# A minibinder against an SseB family protein

The surface this binder covers runs from an exposed strand edge of the target, across a patch of tryptophans and leucines, to a loop rich in proline and arginine. The target is an SseB family protein from Pseudonocardiaceae, possibly a single domain of it.

Target sequence: MREPELVTVSREVWRRRQEPSAFDRAFAQATVYAERLPDRPGVVASSLPGKGRWVLAFSTLERLERRLGAVPWLSTTGSDLLDQLPHGLGVLLDVGDEHGLPLLPQPGGRARFGGARLPPRPGTANPAP

Starting binder, 94 residues: MSKKEEELFEKIVDEVKKRLKKAGKKAKEVEYILFDPDGYAILPTLDTNASKEEVEKAVKEASKELPIISVISLEELFKKILEGKSEIEEVELN

The predicted pose of the binder on its target:
Amino acid sequence: MREPELVTVSREVWRRRQEPSAFDRAFAQATVYAERLPDRPGVVASSLPGKGRWVLAFSTLERLERRLGAVPWLSTTGSDLLDQLPHGLGVLLDVGDEHGLPLLPQPGGRARFGGARLPPRPGTANPAP
Amino acid sequence: MSKKEEELFEKIVDEVKKRLKKAGKKAKEVEYILFDPDGYAILPTLDTNASKEEVEKAVKEASKELPIISVISLEELFKKILEGKSEIEEVELN
Repeated sequence: MREPELVTVSREVWRRRQEPSAFDRAFAQATVYAERLPDRPGVVASSLPGKGRWVLAFSTLERLERRLGAVPWLSTTGSDLLDQLPHGLGVLLDVGDEHGLPLLPQPGGRARFGGARLPPRPGTANPAP
Repeated sequence: MSKKEEELFEKIVDEVKKRLKKAGKKAKEVEYILFDPDGYAILPTLDTNASKEEVEKAVKEASKELPIISVISLEELFKKILEGKSEIEEVELN
């Protein structure tokens, strides 16, 4: 079975064949799956005290079902998910898979993997803009 | 972000890399999420071309800066979530 482009990009970022911002763009364009609330518009998040509040997003329905079982779910674009989330929430793509990557909660902005908070090093690509 | 703020973040990231190396882990092989007191997070983009002396200097200068209140590896974060150690939160969307 062919993998979604998002997974291919995620793997390339792990292998340092793509810049971190490529993941942010691929996530925004992808269809992702998340556990939904059964009776109103919304999603389920996992919270760990002092270690963030995370929506679990999956690149395929199969991956969602593998990790969460038979739960109510929704699909949306990554961009729409991020635009609709309250501030302070992050997203974990494909929790439990080796290609999984986080979108980090940011002050006053949408969650992202490519951080503007890490300065560039000489001779390496910077994930900011 | 100002140049001074970027230098401070780099120093904090380098300090964390050093502490993780002391725990027997290579910085390049472990992705760590650092949380500040307000719960916002960074994930350093690891590049290990820095010399030991540069890392030690940066840690020394950064040790007087904003404290890291918690650190978790991406692997451990995934593990805790999958083991059901997280609390469930309902999040309304627009």

All structures and effects described here come from computation rather than experiment. Every change is to the binder, and target residues are labelled as such. Each design is compared with the working design, the best so far, which is initially the starting binder.

## The rim and helix 3

Asp47Gln + Ala50Trp alters a strand 2 residue and a loop residue, neither in steady contact with the target. The pair is predicted to be harmless but offers no gain, and is not kept. Gln47 only grazes target Pro20, and Trp50 finds no lasting partner, so its large ring apparently goes unused.

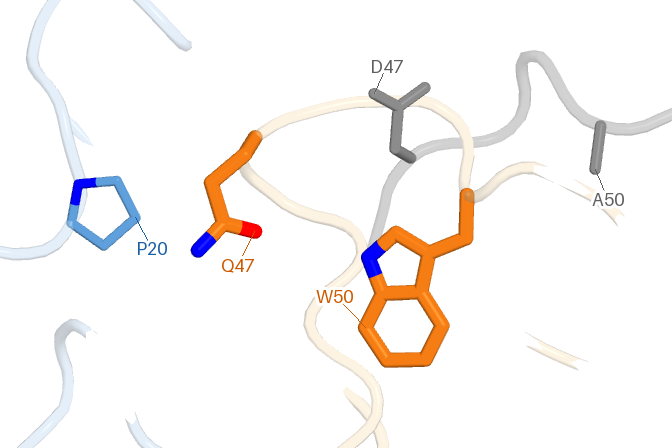
Asp47Gln + Ala50Trp near target Pro20, with the old binder laid onto the new pose, old side chains in gray, new ones in orange and target residues in blue. Dashes in these pictures mark polar contacts in a single prediction; the discussion ignores those that don't recur across predictions.

In Phe78Thr + Ile88Val, the helix 3 phenylalanine starts against target Leu92, Val95 and Gly100, and the strand 4 isoleucine against target Val44. Expected affinity stays about the same, and the working design stands. Thr78 retains only target Val95, while Val88 brushes target Val44 and Ala45. Neither site seems to need its full bulk.

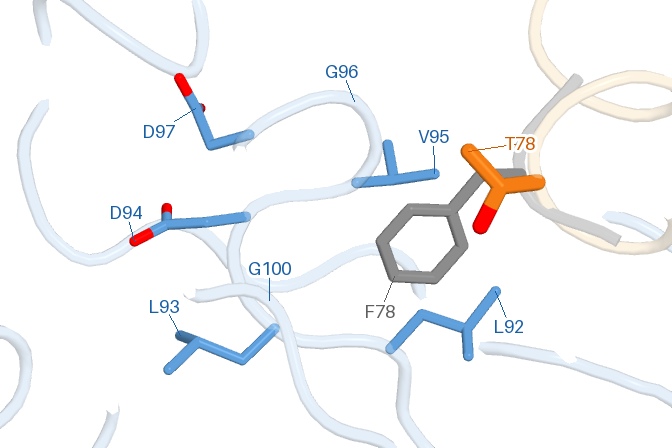
Phe78Thr beside target Leu92, Val95 and Gly100.

Glu31Met + Ser86Val replaces a strand 1 glutamate resting on target Trp14 and a loop serine that hydrogen-bonds to target Ser46 and touches target Leu48. This is an equally good predicted binder and is set aside. Met31 additionally reaches target Leu101 and Phe113, while Val86 keeps the packing without the hydrogen bond. A gain and a loss may cancel, or both may be minor.

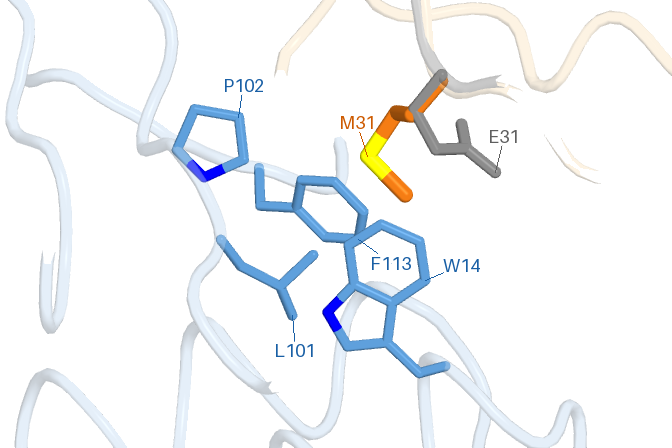
Glu31Met with target Trp14, Leu101, Pro102 and Phe113.

Leu74Ile + Lys80Met falls within helix 3, where Leu74 lies on target Trp14 and Pro102, and Lys80 on target Leu48. The changes are predicted to be neutral and are not adopted. Ile74 adds target Phe113 and Met80 adds target Lys51. Both offer nonpolar carbon much as their predecessors do, which probably explains the tolerance.

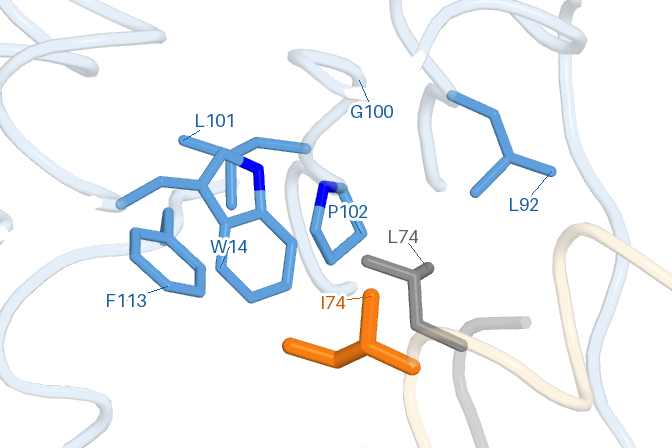
Leu74Ile among target Trp14, Pro102 and Phe113.

## Around the target's Lys51 and Trp54

Ser70Tyr + Lys85Ile removes a strand 3 serine hydrogen-bonded to the backbone of target Gly50, and a loop lysine that skims target Leu48. The result is a far poorer predicted binder and is dropped. It has no reliable modelled placement on the target. A tyrosine may not fit where serine approaches the backbone so closely, though Ile85 could also contribute.

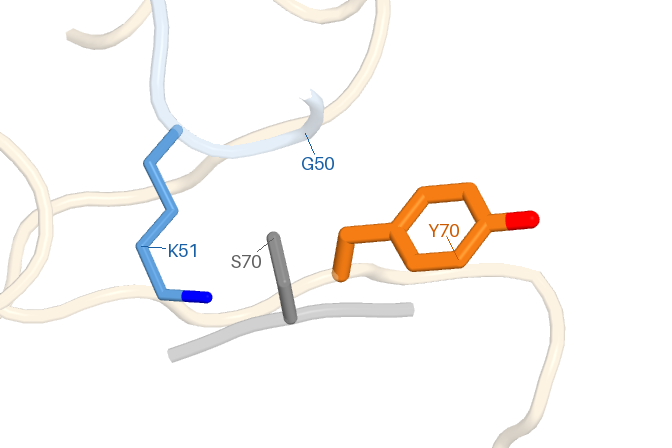
Ser70Tyr near target Gly50 and Lys51, with the variant laid onto the earlier design's pose.

Asp47Glu + Ile72Glu lengthens the non-contacting aspartate and charges a strand 3 position that leans on target Lys51. Together they are expected to reduce affinity, and are discarded. Glu47 has no steady partner. Glu72 forms a salt bridge with target Lys51, but binder Lys80 now sits near that same positive charge, and binder Ile33 loses target Trp54. The new bridge may not repay the repulsion and lost packing.

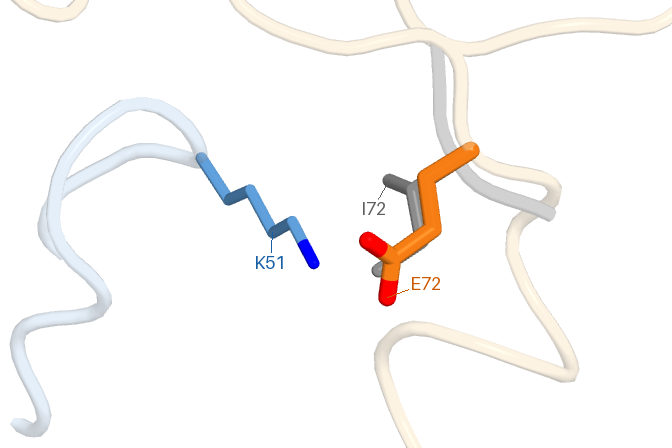
Ile72Glu next to target Lys51.

Next comes Ala41Leu + Leu77Lys. Ala41, in strand 2, touches target Leu104 and Pro105 and shares a backbone hydrogen bond with the latter. Leu77, in helix 3, nestles against target Trp54 and Leu92. The combination is predicted to be very harmful and is rejected. No dependable pose emerges. Burying a lysine's charge in that hydrophobic site is a likely cost, and Leu41 may also crowd the backbone pairing.

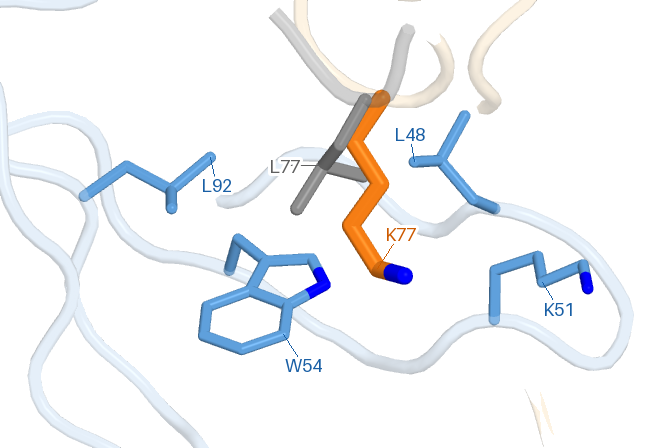
Leu77Lys with target Leu48, Lys51, Trp54 and Leu92.

## Strands 1 to 3 and the neighbouring side chains

Met1Ala + Ile42Val trims the first residue and a strand 2 residue, both touching target Arg117. Predicted affinity hardly moves, so the working design remains. Ala1 has no steady contact, and Val42 only just reaches target Leu104 and Ala116. The original packing on the arginine seems dispensable.

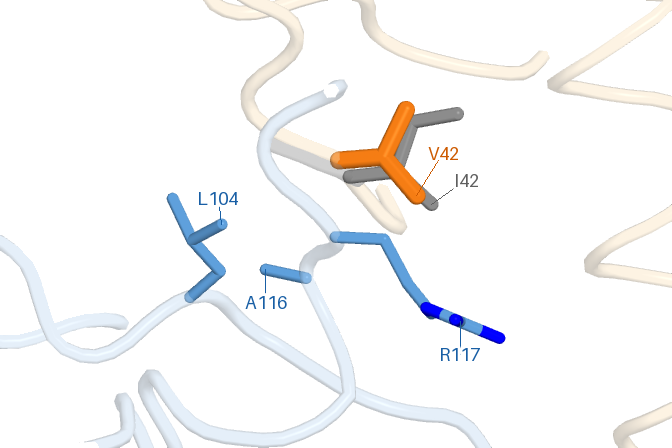
Ile42Val near target Leu104, Ala116 and Arg117.

Ile72Phe + Leu77Phe puts rings in place of the side chains on target Lys51 and on target Trp54 and Leu92, respectively. This is expected to reduce affinity sharply and is not retained. Phe77 keeps both partners and adds target Leu48, but Phe72 loses contact, the binder shifts, and its Ile33 and Phe35 leave target Trp54. Shape probably matters here as well as hydrophobicity.

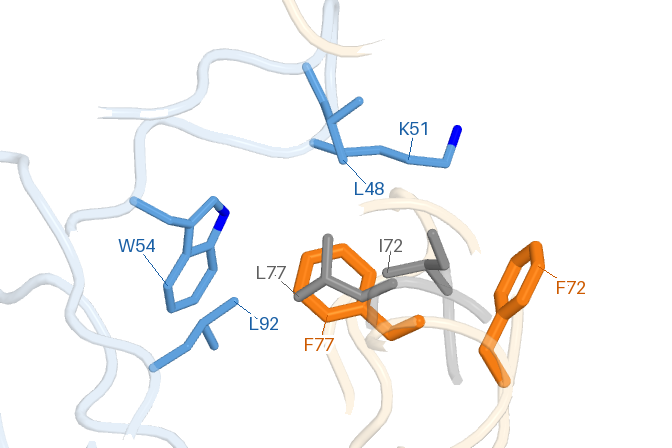
Ile72Phe + Leu77Phe with target Leu48, Lys51, Trp54 and Leu92.

With Ile33Arg + Ile72Val, the residues replaced are a strand 1 isoleucine on target Trp54 and Leu104, and again the isoleucine on target Lys51. The design is a poorer predicted binder and is left behind. Val72 holds its contact, but Arg33 meets target Ala116 instead, and the pose shifts, separating binder Phe35 from target Trp54. A long, charged side chain likely suits this nonpolar patch badly.

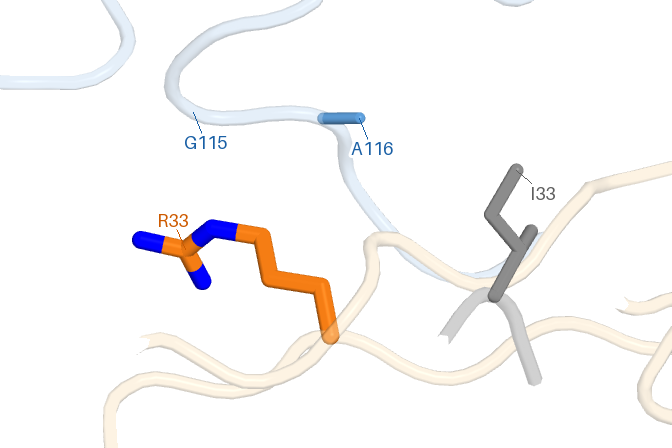
Ile33Arg near target Gly115 and Ala116, with the old binder laid onto the new pose.

## Strand 2 and the target's arginine-bearing loop

Pro44Val + Ala58Val changes a strand 2 proline lying on target Leu118 and a helix 2 alanine with no steady target contact. The pair is predicted to be helpful, and this becomes the working design. Binder Val44 rests on target Arg117, and the flanking Leu43 and Thr45 gain backbone hydrogen bonds to that arginine. Proline constrains the backbone and lacks an amide hydrogen, so removing it plausibly lets the strand pair better. Val58 makes no steady contact, but an indirect contribution cannot be excluded.

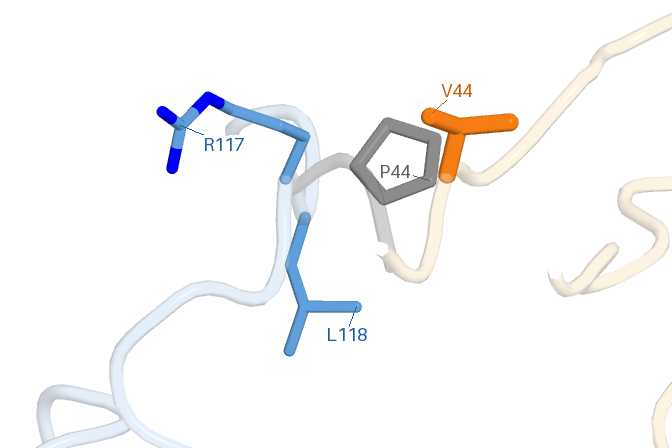
Pro44Val beside target Arg117 and Leu118.

Thr45Phe + Leu74Lys replaces that threonine, which also touches target Pro119, and the leucine on target Trp14 and Pro102. Affinity is expected to fall, and neither change is kept. Phe45 contacts target Arg16 and Pro119 but loses the backbone bond. Lys74 stays on target Trp14 and hydrogen-bonds to the backbone of target Gly100, while leaving target Pro102. That polar bond may be a poor exchange for nonpolar packing.

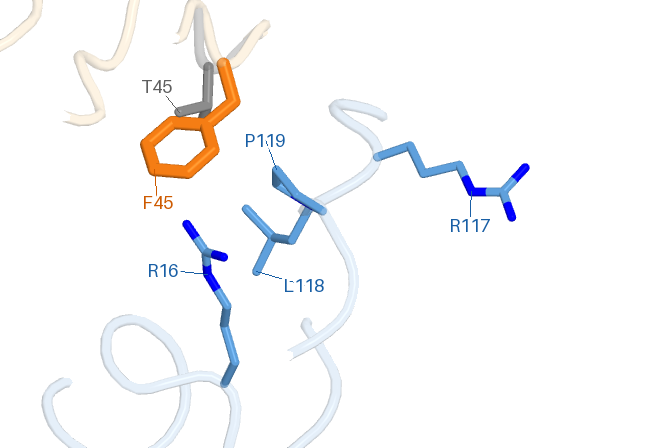
Thr45Phe with target Arg16, Arg117, Leu118 and Pro119.

## Helix 3 and the strand 4 edge

Leu77Lys + Glu92Arg revisits the leucine on target Trp54 and Leu92, and reverses the charge of a loop glutamate salt-bridged to target Arg40. A much poorer predicted binder results, and it is discarded. The model cannot place it with confidence. Lys77 is again suspect, although Arg92 could also repel target Arg40.

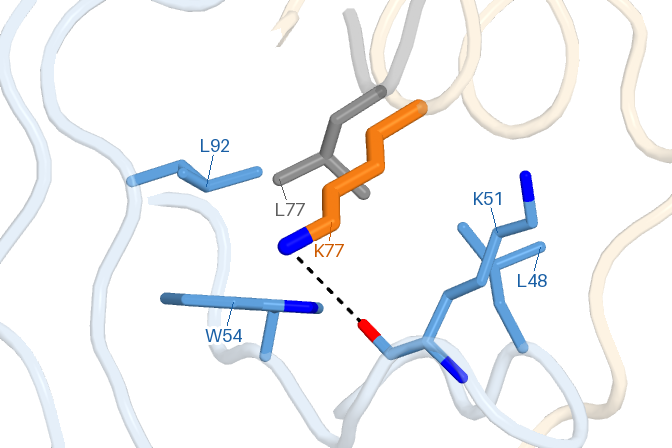
Leu77Lys amid target Leu48, Lys51, Trp54 and Leu92.

Leu74Gly + Glu89Asp strips away the side chain on target Trp14 and Pro102 and shortens a strand 4 glutamate. Glu89 pairs with the backbone of target Ala45, hydrogen-bonds to target Ser47 and salt-bridges to target Arg53. The changes are predicted to be strongly harmful and go no further. Asp89 loses only the serine among these partners, whereas Gly74 has no steady contact. Glycine probably leaves a gap and may loosen the helix, though the two effects cannot be separated.

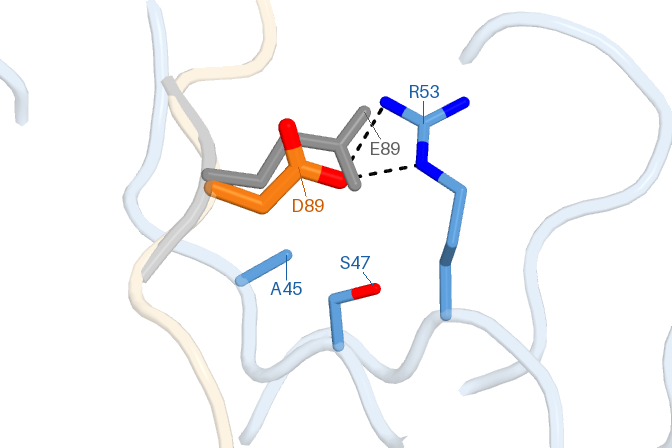
Glu89Asp with target Ala45, Ser47 and Arg53.

Leu77Ser + Glu90Ile alters the leucine on target Trp54 and Leu92, along with a strand 4 glutamate that touches target Leu37 and salt-bridges to target Arg40. This pair is expected to reduce affinity greatly and is rejected. No trustworthy pose is found. Serine is presumably too small and polar to replace leucine, and isoleucine cannot form the salt bridge.

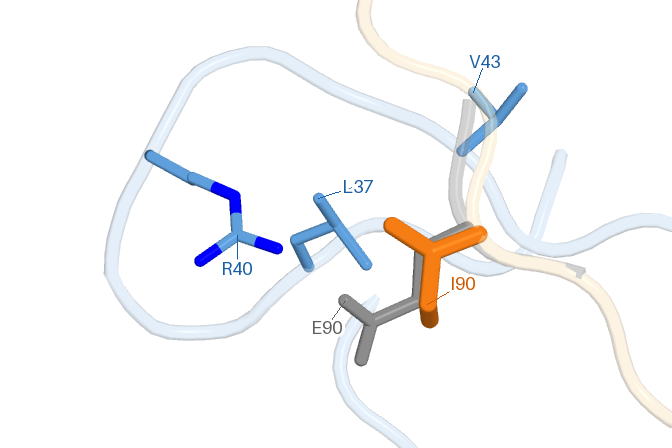
Glu90Ile near target Leu37, Arg40 and Val43.

## Facing the target's Arg16 and Arg117

In Leu43Ser + Val71Ile, the strand 2 leucine covers target Pro102, Leu104, Phe113 and Ala116 and bonds to the backbone of target Arg117. Val71, in strand 3, scarcely reaches target Lys51. The changes are predicted to be harmless, without benefit, and are not carried forward. Ser43 forms backbone hydrogen bonds with target Ala116 and Leu118, which may offset the lost packing. Ile71 remains marginal.

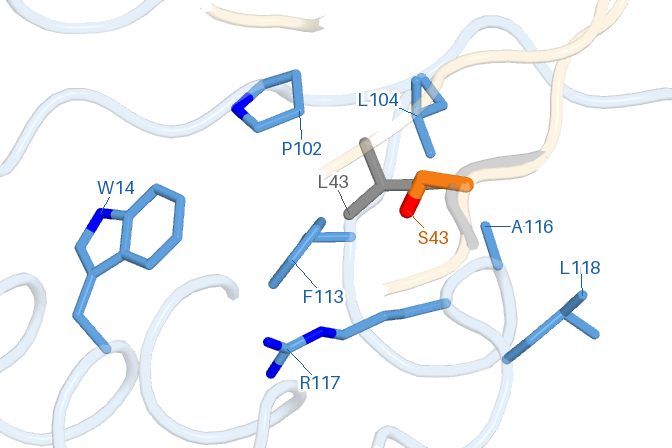
Leu43Ser with target Pro102, Leu104, Phe113, Ala116 and Leu118.

Arg19Glu + Glu29Asp reverses a helix 1 charge with no steady target contact and shortens a strand 1 glutamate salt-bridged to target Arg16 and Arg121. The pair is expected to enhance affinity greatly and enters the working design. Glu19 still has no steady partner, and Asp29 keeps only target Arg16, so the contacts do not explain the gain. A more negative binder might suit the target's arginines, but neither change is tested alone.

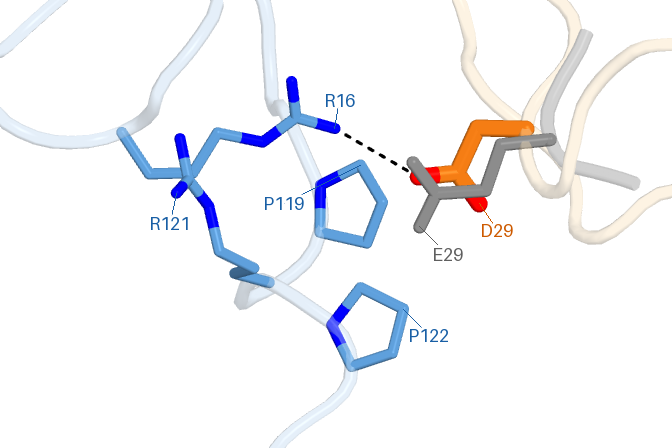
Glu29Asp with target Arg16, Pro119, Arg121 and Pro122.

## What the target wants

The best design overall carries Arg19Glu + Glu29Asp + Pro44Val + Ala58Val and is a far better predicted binder than the start.

Final sequence: MSKKEEELFEKIVDEVKKELKKAGKKAKDVEYILFDPDGYAILVTLDTNASKEEVEKVVKEASKELPIISVISLEELFKKILEGKSEIEEVELN

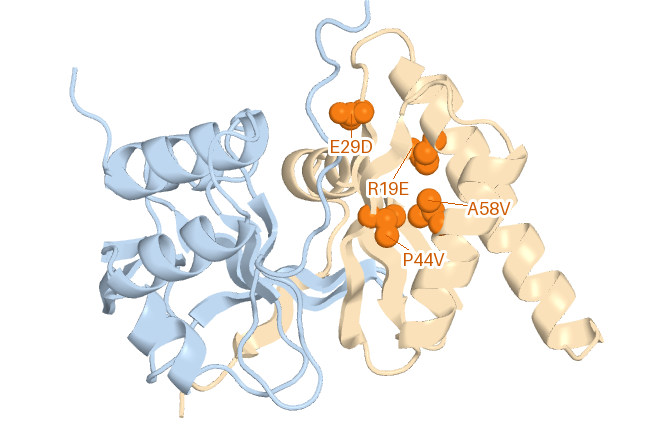
The final complex, with the target in pale blue, the binder in pale orange and side chains that differ from the start as orange spheres.

Because the changes come in pairs, preferences at single positions are inferences. The predictions favor medium-sized aliphatic side chains on the hydrophobic patch: Leu77 and Ile33 against target Trp54, alongside Phe35, and leucine or isoleucine at binder position 74 against target Trp14 and Pro102. They also favor keeping Ser70 and Ile72 by target Gly50 and Lys51.

At the strand edge, binder residues 87, 89 and 91 pair with the target backbone, while Glu89 and Glu90 meet target Arg53 and Arg40. Across the interface, Ala41 pairs with target Pro105 and Asp29 meets target Arg16. Valine appears preferable to proline at binder position 44, although the associated backbone bonds to target Arg117 are absent from the final model.

Binder positions 42, 43, 78 and 88 appear to tolerate smaller side chains. The predictions argue against charge at binder positions 33, 72, 74 and 77, rings at 70, 72 and 77, and very small residues at 74 and 77.